Antibody Fv designs against a Nematocida dual specificity protein phosphatase

Target sequence, possibly a single domain of the phosphatase: MEVSCRKCRGAITGAWLEHKGCSVLISEGRVAGARMEEITSGRIYCNRCNNALGRFMWQGTKCICGTWLFPYIAIHKTAVDVIEP

Starting Fv: VH: DVQLQESGPSLVKPSQTLSLTCSVTGDSITFGLWSWIRKFPGNRLEYMGYVLNPRLTYYNPSLKSRISITRDTSKNQYYLDLNSVTTEDTATYYCANGGLTYWGQGTLVTVSA VL: DIVLTQSPATLSVTPGNSVSLSCRASQSVKDSLHWYQQKSHESPRLLIKFVDYRASGIPSRFSGSGSGTDFTLSINSVETEDFGMYFCQQRNSLPLTFGGGTKLEIK

Structure prediction before any mutation:
Amino acid sequence: MEVSCRKCRGAITGAWLEHKGCSVLISEGRVAGARMEEITSGRIYCNRCNNALGRFMWQGTKCICGTWLFPYIAIHKTAVDVIEP
Amino acid sequence: DVQLQESGPSLVKPSQTLSLTCSVTGDSITFGLWSWIRKFPGNRLEYMGYVLNPRLTYYNPSLKSRISITRDTSKNQYYLDLNSVTTEDTATYYCANGGLTYWGQGTLVTVSA
Amino acid sequence: DIVLTQSPATLSVTPGNSVSLSCRASQSVKDSLHWYQQKSHESPRLLIKFVDYRASGIPSRFSGSGSGTDFTLSINSVETEDFGMYFCQQRNSLPLTFGGGTKLEIK
Repeated sequence: MEVSCRKCRGAITGAWLEHKGCSVLISEGRVAGARMEEITSGRIYCNRCNNALGRFMWQGTKCICGTWLFPYIAIHKTAVDVIEP
Repeated sequence: DVQLQESGPSLVKPSQTLSLTCSVTGDSITFGLWSWIRKFPGNRLEYMGYVLNPRLTYYNPSLKSRISITRDTSKNQYYLDLNSVTTEDTATYYCANGGLTYWGQGTLVTVSA
Repeated sequence: DIVLTQSPATLSVTPGNSVSLSCRASQSVKDSLHWYQQKSHESPRLLIKFVDYRASGIPSRFSGSGSGTDFTLSINSVETEDFGMYFCQQRNSLPLTFGGGTKLEIK
């Protein structure tokens, strides 16, 4: 799965997967091409254009579907373009 | 690539403190959470806990107040201290990242007199 | 704590045959059920995440299924490098817990 920022087309590299029942793509670790501005939890921004992509919380939190994700690292599907191989 | 390596004594006497070091290369431990897991004889795995930063740790209630997980970001190392050990604490100890995708090789610690 | 019960404890198989390993949770873990392989003298290796997503570099002969409390790891056409221990793990609540394991051995 290849992911790019919808605003500037910069690559956002991670082990992304689509979480069923949610409007997000999730990762289990740090991502490249974006920054996680805080140490513990915060927002995720595109490195190239500073577009807000999503949120993270290392200690975990519930996804909208009610599943607790640990760690929680999520970007909105509406903030990115996805290319399946 | 992230690599983790456990180090410390292989033999600890009962009632002493078991102290292990995890050395991390390829990523900064300042970010993310860093875990300890152990495997008992008989293949039972137990998640022991994590450190995220000095104020944000998690310890498995099964270990109660015997466990402490700390870190030293200047050395890129984090540590396990398990107090008042008994022979039941004999296990292979692993360090791992928060996603449990990178694990150390493991170190066998035997608790015996 | 969420208890994960794996069965069978030991599974003997001839290379080339297919097998299924069971993991049952004491309460729903939704889709937060993961599988690890551990070969002799190695650390655990993540195989399957979130029930059915293969981790990077995992051969397609490994697949997962299930939901809620009942989960299955399937290995189609077992190869000699597949023998070892298999553990399920839940991440729906702390503490994270593992199943007791299934030993896959040559028949």

The site combined an aromatic patch (W58, W68, F70) with polar loop residues, including E18, K20, E28, R30 and E38. Initially, H:L33, H:Y50, L:L94 and L:L96 covered the aromatics, while H:D27, L:D52 and L:R91 formed salt bridges with R30, K20 and E28 respectively. H: and L: mark the binder's heavy and light chains, each numbered sequentially; unprefixed residues belong to the target. All structures and outcomes were computed, and none was confirmed by experiment.

H:G32->W + L:K49->S was a predicted loss for binding against the starting Fv, the first working design. The CDR-H1 tryptophan reached G29, R30 and W58, but the short framework serine gave up the lysine's packing against L17. Added contact in one place did not guarantee a better interface.

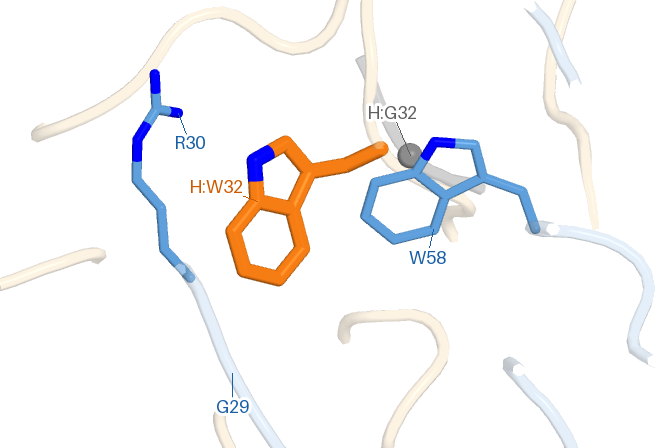
H:G32->W beside G29, R30 and W58, with the old side chain gray, the new one orange and target residues blue. Here and below, any dashes link polar atoms that lie close in one sampled model; a bond that most other predictions lack is treated as absent in the text.

H:L52->F + L:S93->D + L:L96->F left the modelled hold on the target about as it was. The phenylalanines added contact with I39 and W68 respectively, while the aspartate stayed peripheral. Losing the H:N53 hydrogen bond to T40 may have offset these additions, and the working design stood.

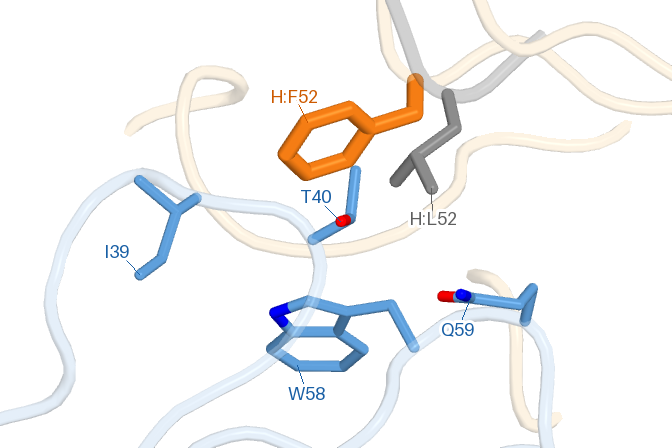
H:L52->F with I39, T40, W58 and Q59.

Following H:L52->F + H:G98->P + H:G99->S, the binder was predicted to bind more tightly, and this became the working design. In CDR-H3, proline met W58 and serine met E28, where the glycines had hardly made contact. H:F52 lay against I39 and T40, and H:T30 gained a hydrogen bond to E38. Replacing glycines may have steadied the loop, though no mutation was tested alone.

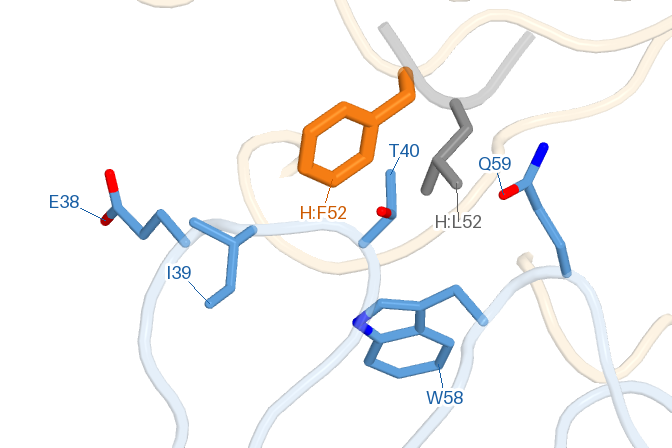
H:L52->F with E38, I39, T40, W58 and Q59.

When H:F31->D + H:Y50->L + L:K49->E was introduced, the predicted complex was far weaker and could not be placed reliably. H:F31 had rested against R30 and E38, H:Y50 against F70, and L:K49 had paired with E28. Putting acids near those glutamates plausibly caused repulsion.

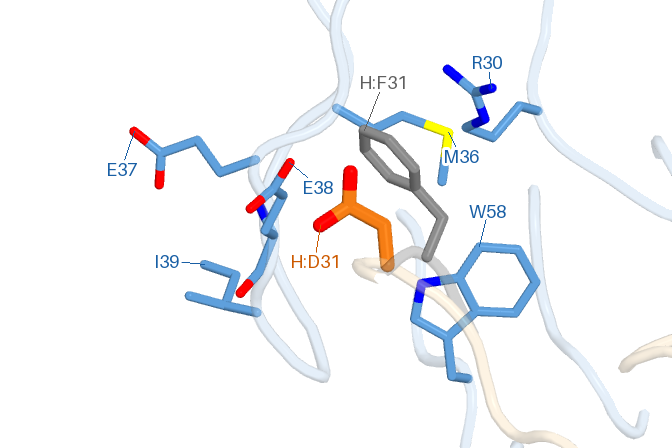
H:F31->D, overlaid on the earlier pose, with R30, M36, E37, E38, I39 and W58.

Binding after H:F31->W + H:S99->D + L:Y53->T was sharply reduced in the prediction. The tryptophan traded E38 for M36 and W58, and the aspartate scarcely met the like-charged E28. In CDR-L2, threonine kept L17 but lost the tyrosine's hydrogen bonds to the E18 and K20 backbone, probably for lack of reach.

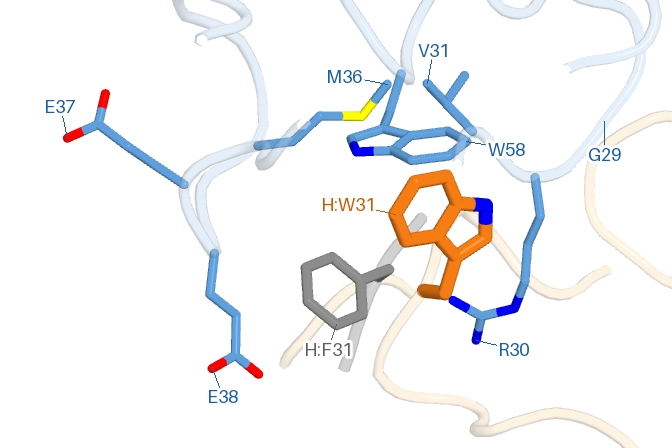
H:F31->W among G29, R30, V31, M36, E37, E38 and W58.

H:T101->P + L:R91->V produced much looser computed binding than the working design. H:T101 had hydrogen-bonded to E28, and L:R91, in CDR-L3, to the F70 backbone. Neither replacement has a side-chain donor, and both bonds disappeared.

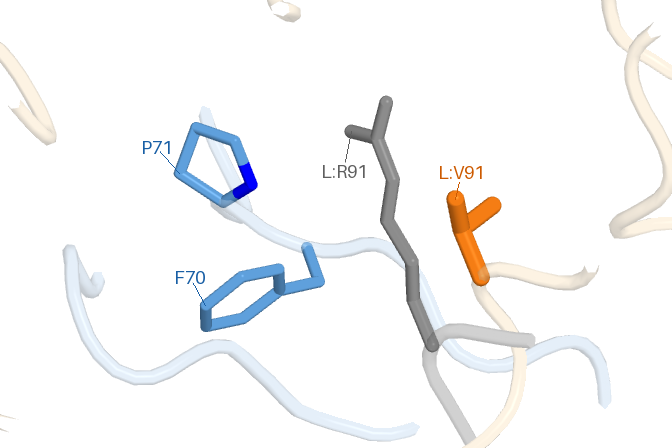
L:R91->V near F70 and P71.

H:R55->E + H:S99->G + L:D31->T amounted to a large predicted loss. H:55 made no lasting contact either way, and glycine surrendered the serine's contact with E28. In CDR-L1, threonine hydrogen-bonded to T67 but could not replace the aspartate's salt bridge with K20. L:R91 also let go of F70.

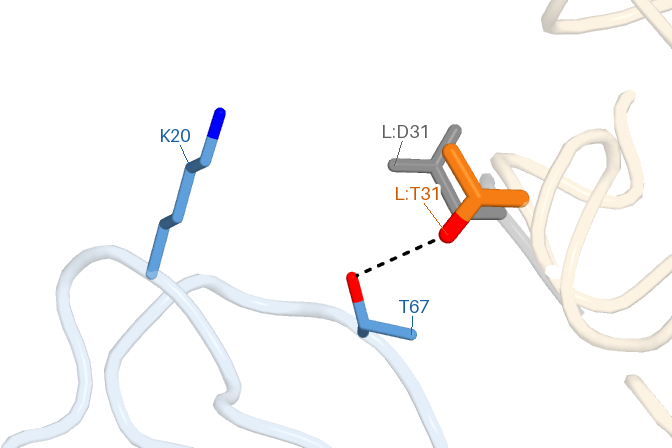
L:D31->T with K20 and T67.

L:S32->Q + L:F50->V + L:N92->W left the modelled hold far looser. Glutamine preserved the hydrogen bond to the W68 backbone, and both it and the tryptophan pressed against W68. Valine, however, lost the phenylalanine's cover of L17 and most of L69, suggesting that this hydrophobic surface needed a larger side chain.

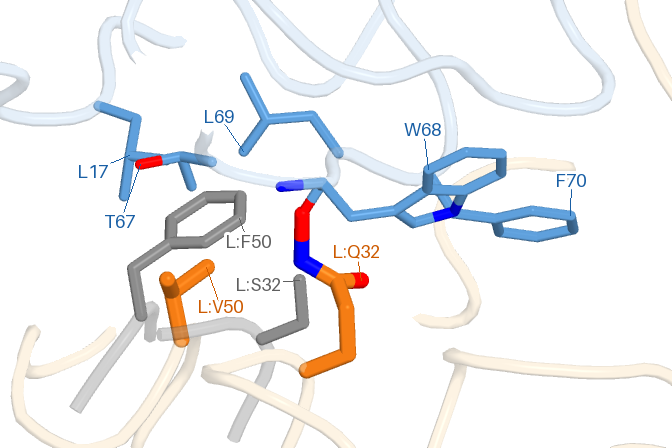
L:F50->V and L:S32->Q with L17, T67, W68, L69 and F70.

Following H:G32->S + L:D31->E, the binder was expected to bind much less tightly. Serine gained contact with W58, but CDR-H1 lost its polar links to R30 and E38. Glutamate kept the aspartate's charge yet only grazed K20 and T67, so geometry seemed to matter as well as charge.

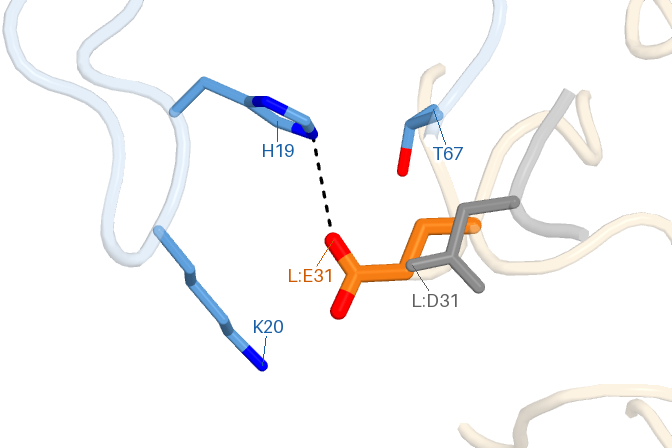
L:D31->E beside H19, K20 and T67.

With H:T30->R + L:L96->F, the predicted complex was tighter, and this became the working design. Arginine turned the threonine's hydrogen bond to E38 into a salt bridge, while phenylalanine kept the leucine's contact with F70. Since L:F96 had already appeared in a neutral combination, the charge pair was the likelier contributor, though this remained an inference.

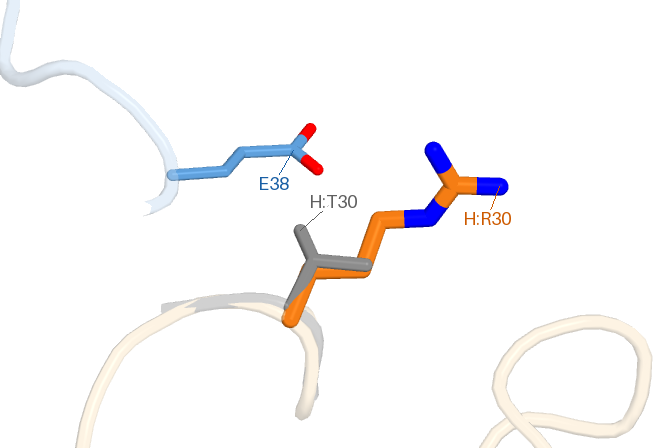
H:T30->R beside E38.

Binding after L:K30->R + L:S32->N was reduced in the model. Asparagine retained the serine's bond to the W68 backbone. Arginine left the lysine's contact with G66 and sat near K62, where like charges may have repelled.

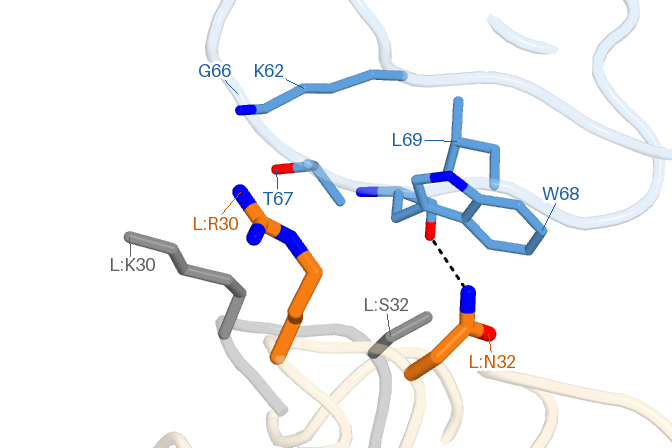
L:K30->R and L:S32->N with K62, G66, T67, W68 and L69.

L:K49->Y + L:Y53->R + L:R91->K produced tighter predicted binding and was carried forward. L:Y49 gave up the E28 salt bridge but took over the old L:Y53 contacts with L17 and the E18 backbone, while L:R53 paired with the E18 side chain. L:K91 hydrogen-bonded to W68 and the F70 backbone, which the arginine had by then only brushed. E28 found new partners in H:N97 and H:S99, so the mutations may have worked as a set.

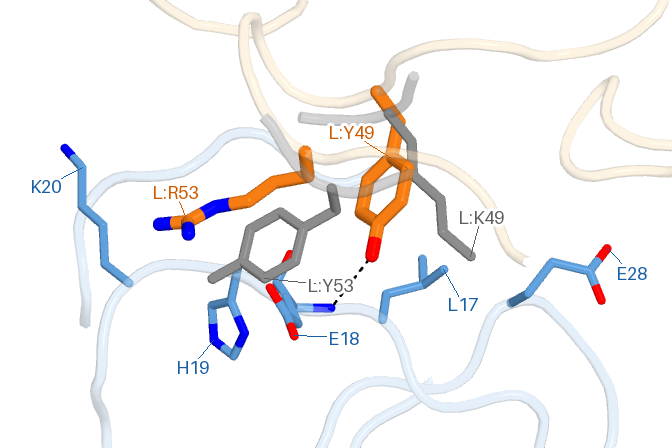
L:Y53->R and L:K49->Y with L17, E18, H19, K20 and E28.

H:R30->D + H:Y50->K + L:F96->A was a large loss for modelled binding, and the pose shifted. The aspartate abandoned E38 for the target's R30. Lysine bonded to the F70 backbone, where tyrosine had made little contact, but alanine lost the phenylalanine's packing against F70. The new polar contacts apparently could not compensate.

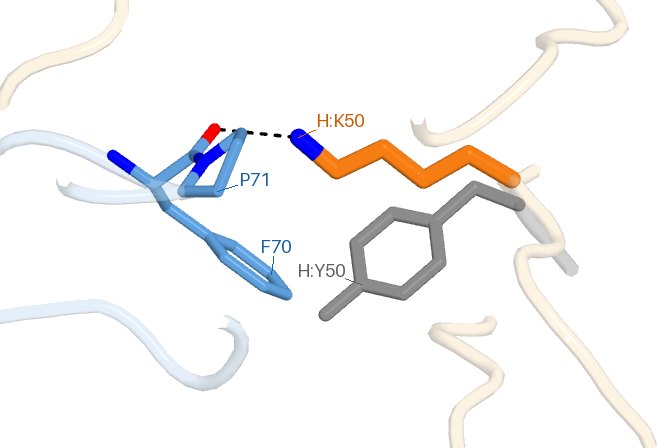
H:Y50->K near F70 and P71, with the old binder overlaid on the new pose.

H:L33->V + H:T101->A + L:Y49->K left the predicted hold looser. Valine kept W58 and F70 but fell short of Q59, and alanine lost touch with E28. Lysine restored its E28 salt bridge, but the hydrogen bonds from H:N97 and H:S99 vanished, perhaps through competition for the same carboxylate.

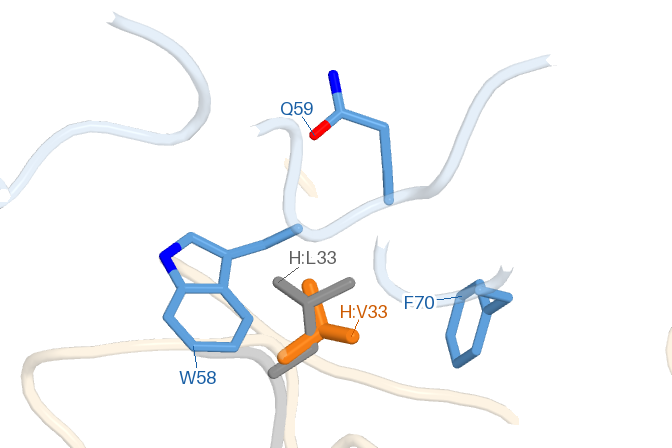
H:L33->V with W58, Q59 and F70.

Following H:L33->A + L:R53->Y, the binder was predicted to bind far less tightly. Alanine lost nearly all the leucine's contact with W58, Q59 and F70. Tyrosine lay against E18 and H19 but forfeited the salt bridge. The larger loss than with valine fitted a need for bulk at H:33, although the accompanying mutations differed.

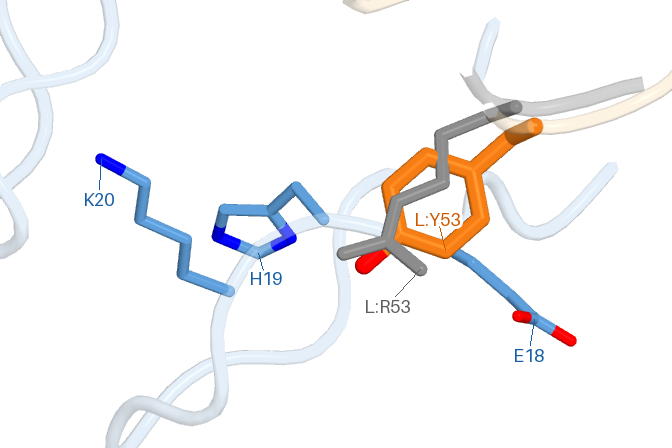
L:R53->Y with E18, H19 and K20.

When H:S99->Q + L:Y49->L was introduced, the computed complex was weaker. Glutamine reached G29 and P71 but dropped the serine's hydrogen bond to E28. Leucine kept L17 but could not bond to the E18 backbone, and the neighboring L:R53 salt bridge also disappeared.

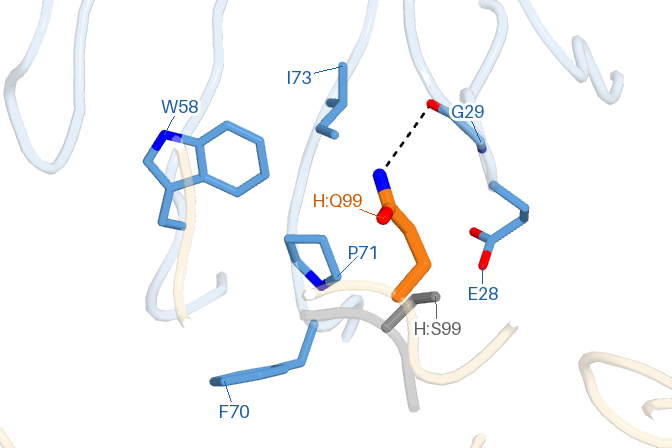
H:S99->Q among E28, G29, W58, F70, P71 and I73.

The best design overall carried H:T30->R + H:L52->F + H:G98->P + H:G99->S + L:K49->Y + L:Y53->R + L:R91->K + L:L96->F. Its predicted binding was far better than that of the start, with a confidently modelled interface.

Final Fv: VH: DVQLQESGPSLVKPSQTLSLTCSVTGDSIRFGLWSWIRKFPGNRLEYMGYVFNPRLTYYNPSLKSRISITRDTSKNQYYLDLNSVTTEDTATYYCANPSLTYWGQGTLVTVSA VL: DIVLTQSPATLSVTPGNSVSLSCRASQSVKDSLHWYQQKSHESPRLLIYFVDRRASGIPSRFSGSGSGTDFTLSINSVETEDFGMYFCQQKNSLPFTFGGGTKLEIK

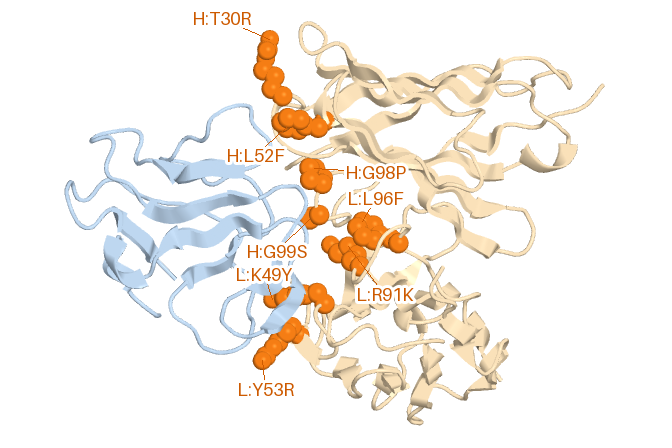
The final complex, with the target pale blue, the binder pale orange and side chains that differ from the start as orange spheres.

With the caveat that mutations were always tested in groups, the predictions favored hydrophobic cover of W58 and F70 by H:L33, H:P98 and L:F96, with further aromatics at H:31, H:52 and L:50. Around that core, they favored arginines at H:30 and L:53 facing E38 and E18, and retained H:D27 opposite R30. E28 was best served by the neutral polar side chains H:N97, H:S99 and H:T101. Tyrosine at L:49 and lysine at L:91 supplied hydrogen bonds to the target backbone, and aspartate remained the preferred residue at L:31. The predictions argued against shrinking H:33, L:50 or L:96, placing acids beside E28 or E38, and accepting extra packing at the cost of established polar contacts.